The target is FlgN from Marichromatium: MEHTGPFAHSLETAIALATRLEQALLDETRAIELRDPDELQRVVAGKQQLADQLEEETLRMKQWVEDTGYTFDAQGVERLLERVDPRRDLTPRWDALRGYVVRCDQLNRTNATLINRDRKRVTLSLRILRGEDPNATTYDPRGQANNGTSHSRTISRA

The starting binder is an antibody Fv: VH: QVQLQQPGAELVKPGASVKLSCKASGYTSPLYDIHWVKQRPGRGLEWIGRIIPLFDVTAYNEKFKSKATLTVDKPSSTAYMALSSLTSADSAVYYCARGGLFGRPGEVYWGQGTTLTVSS VL: QAVVTQESALTTSPGETVTLTCRSSTGAVTISNYANWVQEKPDHLFTGLIGGTSNRQPGVPARFSGSLIGDKAALTITGGQTEDEAIYFCALAGLLGWVFGGGTKLTVL

Predicted structure:
Amino acid sequence: MEHTGPFAHSLETAIALATRLEQALLDETRAIELRDPDELQRVVAGKQQLADQLEEETLRMKQWVEDTGYTFDAQGVERLLERVDPRRDLTPRWDALRGYVVRCDQLNRTNATLINRDRKRVTLSLRILRGEDPNATTYDPRGQANNGTSHSRTISRA
Amino acid sequence: QVQLQQPGAELVKPGASVKLSCKASGYTSPLYDIHWVKQRPGRGLEWIGRIIPLFDVTAYNEKFKSKATLTVDKPSSTAYMALSSLTSADSAVYYCARGGLFGRPGEVYWGQGTTLTVSS
Amino acid sequence: QAVVTQESALTTSPGETVTLTCRSSTGAVTISNYANWVQEKPDHLFTGLIGGTSNRQPGVPARFSGSLIGDKAALTITGGQTEDEAIYFCALAGLLGWVFGGGTKLTVL
């Protein structure tokens, strides 16, 4: 019978890392909404560390699975677990890891949407407060329209 | 060292479909993104979509959702992009690129590109 | 949709420092845009240089560095070499995935 202890350990570690990554993505959502650049820096650095660790754990799982002669993909792991995990102790954990990855992907895409929408709304609000025509494209000599605010040369050099 | 191998050229007729390949080699984590990018002269680079091969998680540029389908053959470490209903506008160089999960800063590896020519 | 803007062309000399910039139409570029810099040499030879704003890819010479300067992502080549003559693309994470700039043609004279 195949010894599944190392795989089970790596799988539990990967699930814990993916759970922490999900939380980091939720923290990023909050930092975006609060417009907190220091928190964004901290969250992005933490996401990088968690993603690196998760990749390392999945490499360990891949090596173990392939050493048994199965492919490390959804079908290969499923076939291996049917053979070596008859009580289905590990199968729900593997499915959980997939679920966390799907949720993390969805959160990551949502954060990109929030950044784009929030910036546009702030720009329009500032133009209205300054008395600018919200339908007019404000010329920026250095390029295309950028938020309707012309950066003074003095501000750019500060 | 990760390397991405793509065929150099494909010639197809309008209305046909094609399946472009991107074979990864070298040891790496199995948890990564494969991105696909289109390059036409004067049009710059356009992101088509990406796939997370381990779990078949895909995301597409809306412009390409009805044109491109991303898949992977995990035993061969080969990603595929199928392009359907080909027209001359689909003539371009198509790159695959490997990135880190969820836009993780780090290693990005590019394939050499496949030149697709759609001509009658 | 976001528009990513780069200088169309820059000229430098061997040994000089040059900085390429990358700006977004949707606002200031931040670390959450995960700026990437890619070098294209003749015959479509693409090499990733910088990922995630400032992380140099393996094997990329130390003269290449990435940063945020003001509201922009920046690629700085310190002590440029003749082989650095290339087109440099910036890619930012956007609503649909990567959004590419038009590329900067760097000439080294």

Binder residues carry the prefix H: (heavy chain) or L: (light chain) and are numbered sequentially along each chain; target residues have no prefix. All structures and binding effects here come from computation, not measurement.

The site is mostly helical. The heavy chain covers L54, T58 and the loop residue F72, and reaches the nonpolar side chains of L21, W94, L97 and V101. The light chain lies against E28, V44 and K47.

## Step 1: H:L31 and H:L101

The replacements are L to A at position H:31 and L to D at position H:101. H:L31 packs against L54 and T58, while H:L101 grazes L54 and E55. After these replacements, the predicted affinity is much lower, and both are discarded. No reliable pose emerges. Alanine may leave a gap and aspartate may repel E55, but their effects cannot be separated.

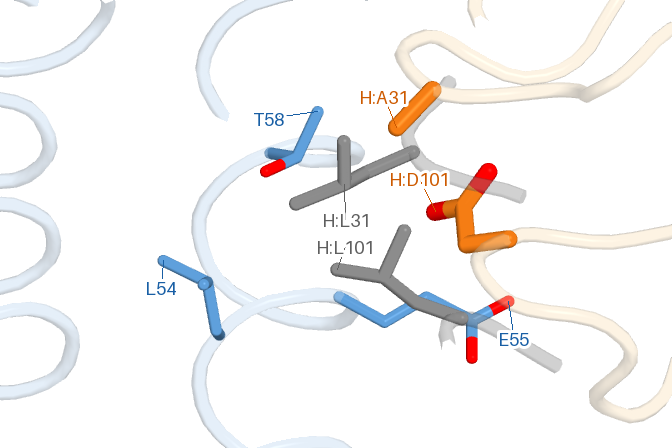
L to A at H:31 and L to D at H:101 near L54, E55 and T58, with old side chains gray, new ones orange and target residues blue. In every panel, a dashed line is a polar contact in that particular model; the text counts only contacts that most of the models share.

## Step 2: L:T30 and L:Y34

This step makes T to K at position L:30 and Y to D at position L:34. The threonine has no steady contact; the tyrosine rests on V44 and hydrogen-bonds to K47. The pair appears highly detrimental to predicted binding and is dropped. The complex cannot be modelled with confidence. Losing the ring and bringing a negative charge near E28 are possible causes, though the lysine may contribute.

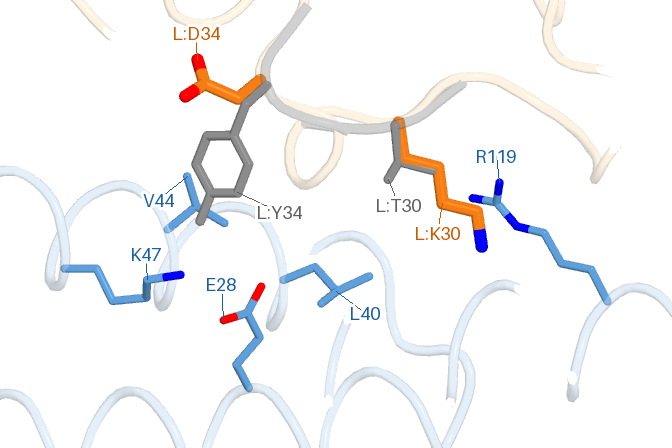
Y to D at L:34 and T to K at L:30, overlaid on the earlier pose with E28, V44 and K47.

## Step 3: H:P105 and L:S32

Here the replacements are P to T at position H:105 and S to G at position L:32. The proline packs on Q48, and the serine hydrogen-bonds to E28. Introducing both increases the predicted affinity, giving a new best design. H:T105 makes no steady contact and L:G32 only brushes V44, but the pose shifts and H:L101 gains a backbone hydrogen bond with E55. Either replacement could free the loops to settle more favorably.

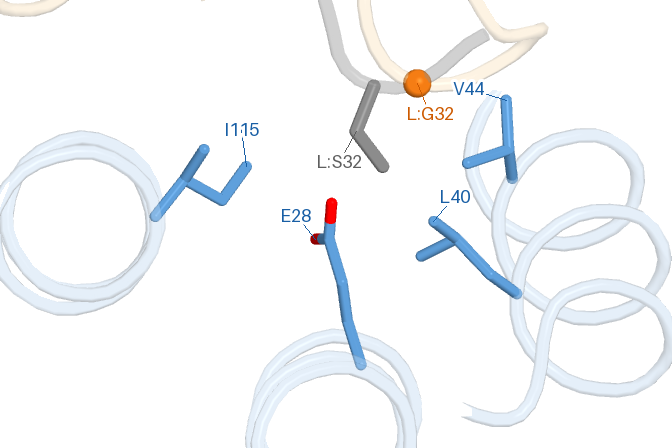
S to G at L:32, with E28, L40 and V44.

## Step 4: L:Y34

The replacement is Y to L at position L:34, where tyrosine contacts V44 and K47. In the model, this variant seems to bind less strongly than the best design so far, so tyrosine stays. Leucine only grazes Q48, and in the shifted pose L:I31 leaves Q41. The position probably benefits from tyrosine's reach and hydroxyl, both of which leucine lacks.

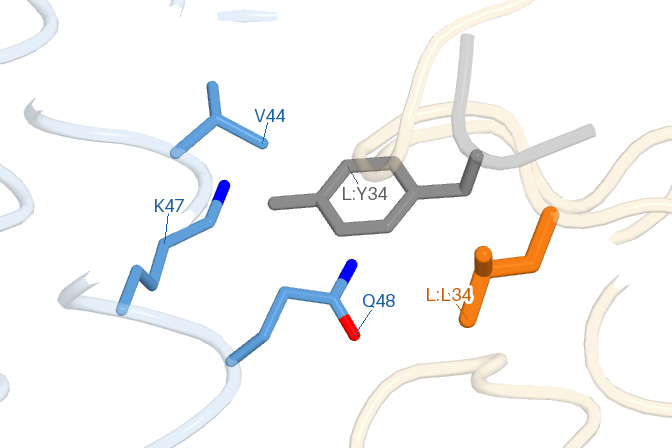
Y to L at L:34, with V44, K47 and Q48.

## Step 5: H:R104 and L:A93

This step combines R to S at position H:104 with A to F at position L:93. The arginine packs on Q48 and forms salt bridges with D52 and E55; the alanine has no steady contact. Judged against the best design so far, the pair confers improved predicted binding, and both are kept. Serine lightly touches K47 and A51, while phenylalanine packs against N108 and A112. The new packing may outweigh the lost salt bridges, which often contribute little when exposed to water, but neither replacement is tested alone.

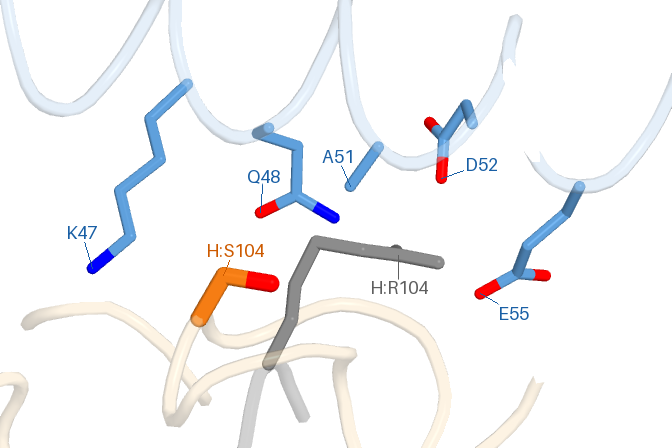
R to S at H:104, with K47, A51, D52 and E55.

## Step 6: H:S29 and H:R98

The replacements are S to F at position H:29 and R to K at position H:98. The serine sits against E55 and hydrogen-bonds to its backbone; the arginine has no steady target contact. With both engineered in, the binder is predicted to be a much looser partner, and neither is kept. No dependable pose is found. Phenylalanine cannot supply serine's hydrogen bond, and lysine might alter support for the third heavy-chain loop.

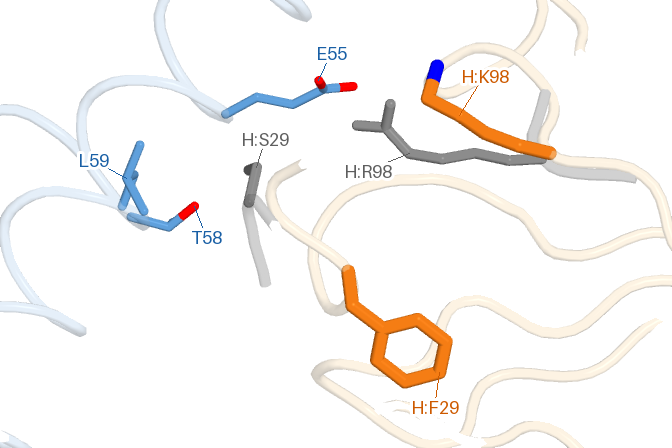
S to F at H:29 and R to K at H:98, overlaid on the earlier pose with E55, T58 and L59.

## Step 7: L:T30

Next is T to N at position L:30, where threonine now grazes L40. After this replacement, the computed affinity is lower, so threonine remains. Asparagine packs on I115, and H:A59 gains contact with R109. These added contacts do not explain the loss.

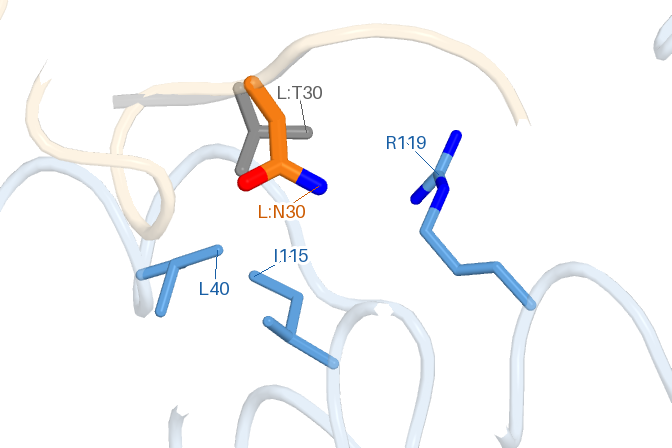
T to N at L:30, with L40, I115 and R119 in the new pose.

## Step 8: H:G103

The replacement is G to N at position H:103, which has no steady target contact. It appears beneficial to predicted binding and is carried forward. Asparagine touches K47 and N108 only lightly. It may suit these polar neighbors or steady the loop, but such faint contacts leave the reason uncertain.

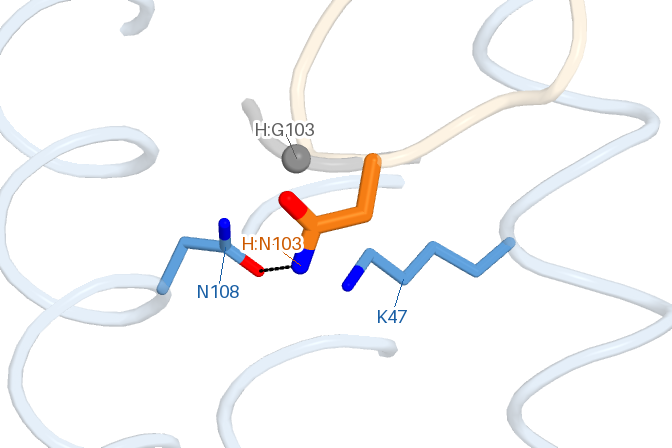
G to N at H:103, with K47 and N108 in the new pose.

## Step 9: H:L31 and L:Y34

This step makes L to I at position H:31 and Y to V at position L:34. The leucine packs on L54 and T58; the tyrosine rests on V44 and now hydrogen-bonds to both E28 and K47. Introducing the pair sharply decreases the predicted affinity, and it is discarded. The pose shifts, isoleucine trades L54 for E55, and valine makes no steady contact. Losing tyrosine probably matters, as in step 4, though isoleucine's different branching may also cost.

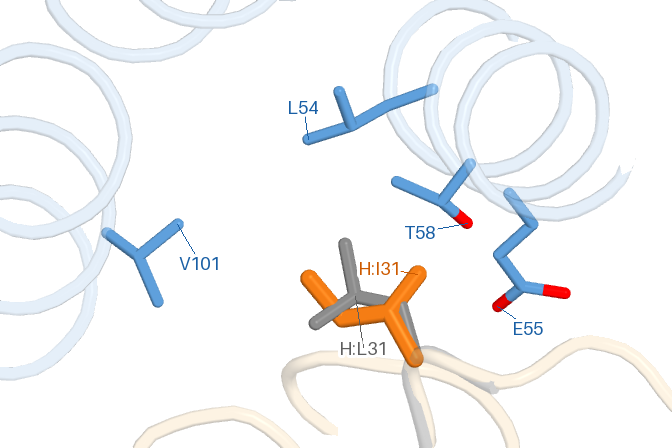
L to I at H:31, with L54, E55 and T58.

## Step 10: H:T28 and H:F55

The replacements are T to Y at position H:28 and F to L at position H:55. The threonine brushes L59 and K62, while the phenylalanine packs against W94, L97, R98 and V101. This variant seems, in the model, to bind far less strongly than the best design so far and is dropped. Tyrosine adds no contact. In a shifted pose, leucine keeps R98 and V101 and gains V102, but loses W94 and L97. A ring may fill this patch better, although either replacement could be responsible.

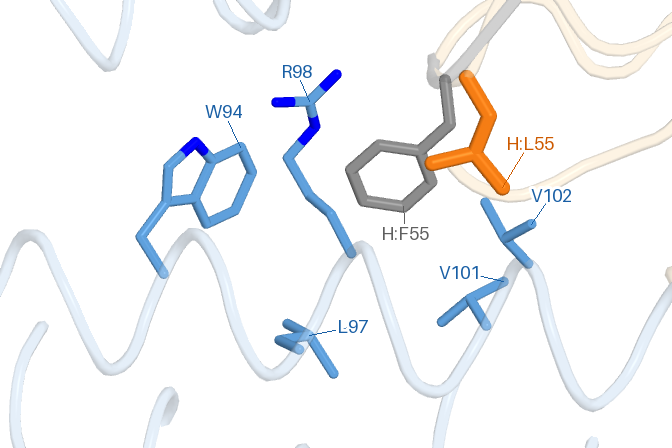
F to L at H:55, with W94, L97, R98 and V101.

## Step 11: H:P30 and H:N103

This step pairs P to V at position H:30 with N to G at position H:103. The proline packs on T58, L59, K62 and F72; the asparagine grazes K47 and N108. Against the best design so far, the pair confers greatly diminished predicted binding and is not kept. The pose moves, valine retains only F72, and H:Y27 loses L59 and Q63. Glycine gains a backbone hydrogen bond with Q48 but undoes step 8. The size of the loss suggests that proline's rigid fit matters too.

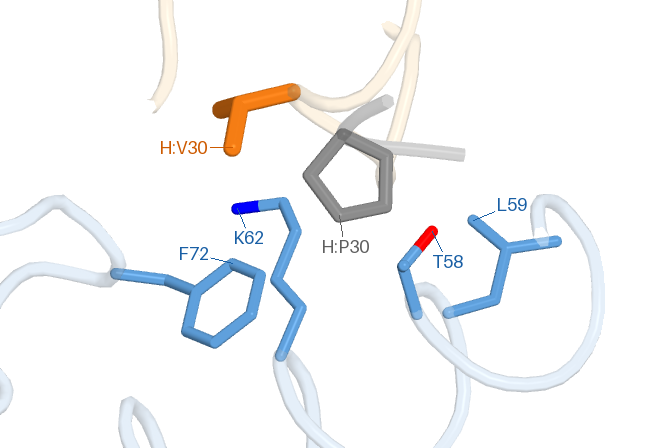
P to V at H:30, with T58, L59, K62 and F72.

## Step 12: H:R50 and L:G94

The replacements are R to K at position H:50 and G to N at position L:94. The arginine forms a salt bridge with D105 but lies near the like-charged R109; the glycine brushes A112, I115 and N116. With both built in, the binder is expected to be about as tight a partner as before, so the best design stands. Lysine keeps the salt bridge without the close approach to R109, and asparagine hydrogen-bonds to N116. The effects may be small or may cancel.

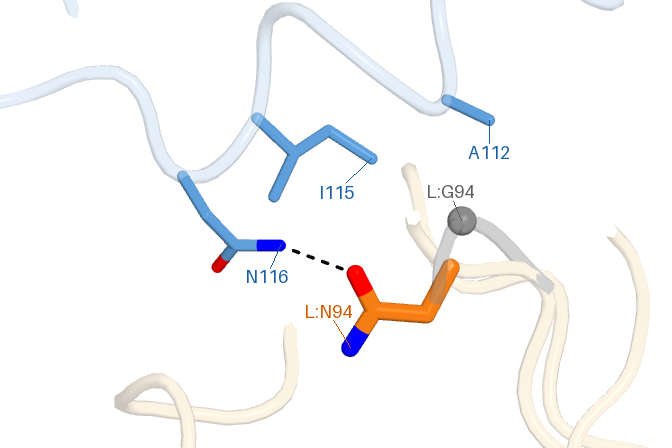
G to N at L:94, with A112, I115 and N116.

## Step 13: H:S29

Here S to F at position H:29 is made alone, replacing the serine that hydrogen-bonds to the E55 backbone. After this replacement, the predicted affinity is lower, so serine stays. Phenylalanine finds no steady contact. The pose shifts, bringing H:T28 onto E55 and L59 while H:Y27 loses L59 and Q63. A bulky ring seems unable to take serine's place against the helix, which may explain part of step 6.

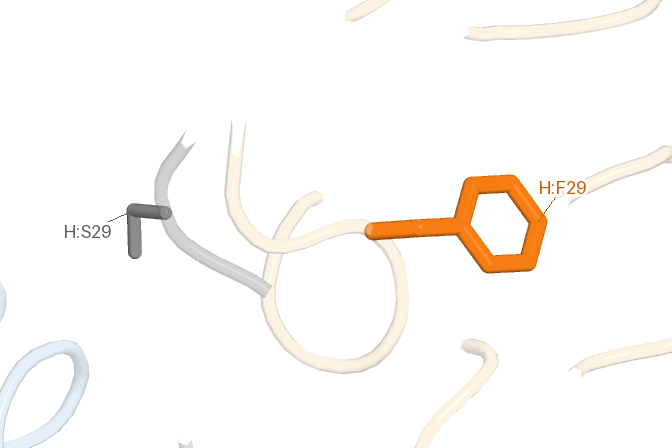
S to F at H:29 in the new pose, with no target residue close enough to be drawn.

## Step 14: H:F102 and L:Y34

The replacements are F to H at position H:102 and Y to F at position L:34. H:F102 packs on L21, C104, D105 and N108 and has a backbone hydrogen bond with K47; L:Y34 contacts E28, V44 and K47. The pair appears strongly detrimental to predicted binding and is dropped. No reliable pose results. Histidine may be too polar beside L21 and C104, and phenylalanine lacks tyrosine's hydroxyl; either could account for the loss.

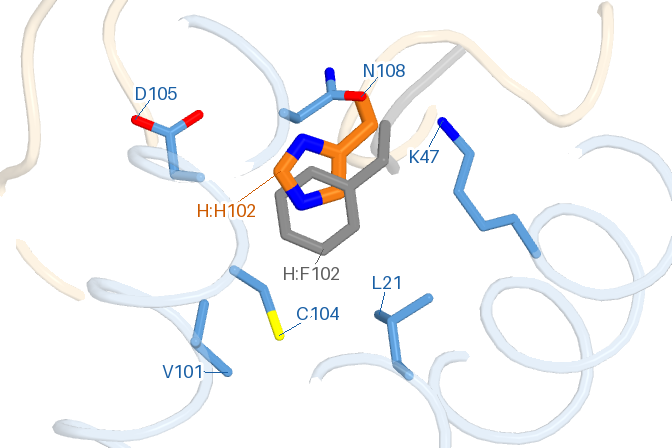
F to H at H:102, with L21, C104, D105 and N108.

## Step 15: H:F55

The replacement is F to Y at position H:55, whose ring lies against W94, L97, R98 and V101. Introducing it leaves the predicted affinity about the same, and phenylalanine is retained. Tyrosine packs on R98 and V101 and gains a backbone hydrogen bond with R98, which may offset losing W94 and L97. Those two lost contacts alone therefore seem unlikely to explain step 10.

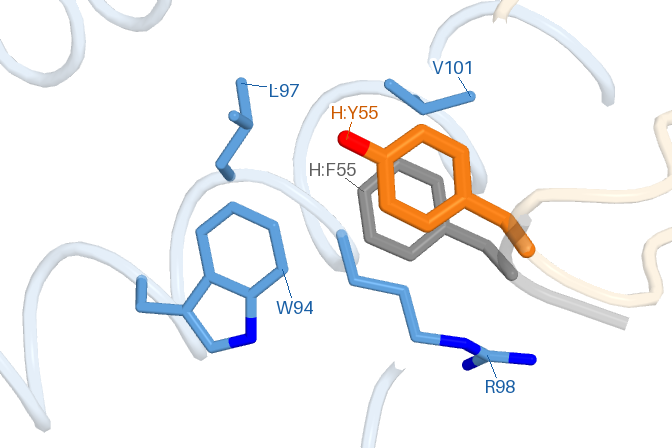
F to Y at H:55, with W94, L97, R98 and V101.

## What the target wants

The best design overall is that of step 8: VH: QVQLQQPGAELVKPGASVKLSCKASGYTSPLYDIHWVKQRPGRGLEWIGRIIPLFDVTAYNEKFKSKATLTVDKPSSTAYMALSSLTSADSAVYYCARGGLFNSTGEVYWGQGTTLTVSS VL: QAVVTQESALTTSPGETVTLTCRSSTGAVTIGNYANWVQEKPDHLFTGLIGGTSNRQPGVPARFSGSLIGDKAALTITGGQTEDEAIYFCALFGLLGWVFGGGTKLTVL

It carries H:N103, H:S104, H:T105, L:G32 and L:F93. It is predicted to bind far better than the start, and its interface is modelled with confidence.

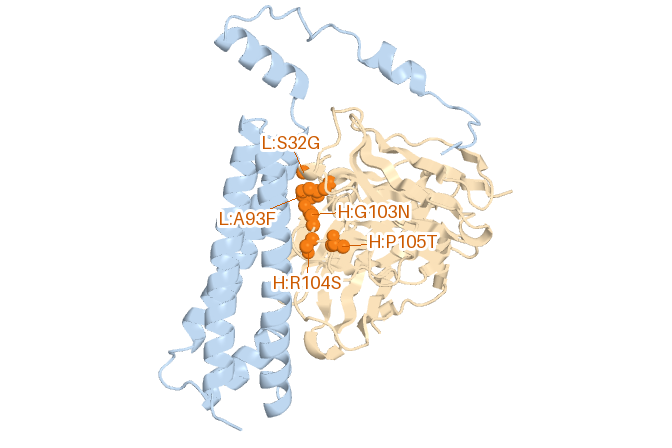
The final complex, with the target pale blue, the binder pale orange and side chains that differ from the start as orange spheres.

The predictions favor tyrosine at L:34, spanning E28, V44 and K47, and a small hydrogen-bonding serine at H:29 against E55. They accept phenylalanine or tyrosine at H:55, over R98 and V101. Asparagine is preferred to glycine at H:103, and threonine to asparagine at L:30.

Evidence from paired replacements is less certain. It favors nonpolar packing by H:P30 against T58, L59 and F72, H:L31 against L54, H:F102 against L21 and C104, and L:F93 against N108 and A112. Arginine and lysine both pair with D105 from H:50, whereas the salt bridges from H:104 appear dispensable.

The predictions argue against bulk at H:29, against removing the tyrosine at L:34, and against shrinking the main packing residues or making them polar. An added contact does not by itself mean better predicted binding.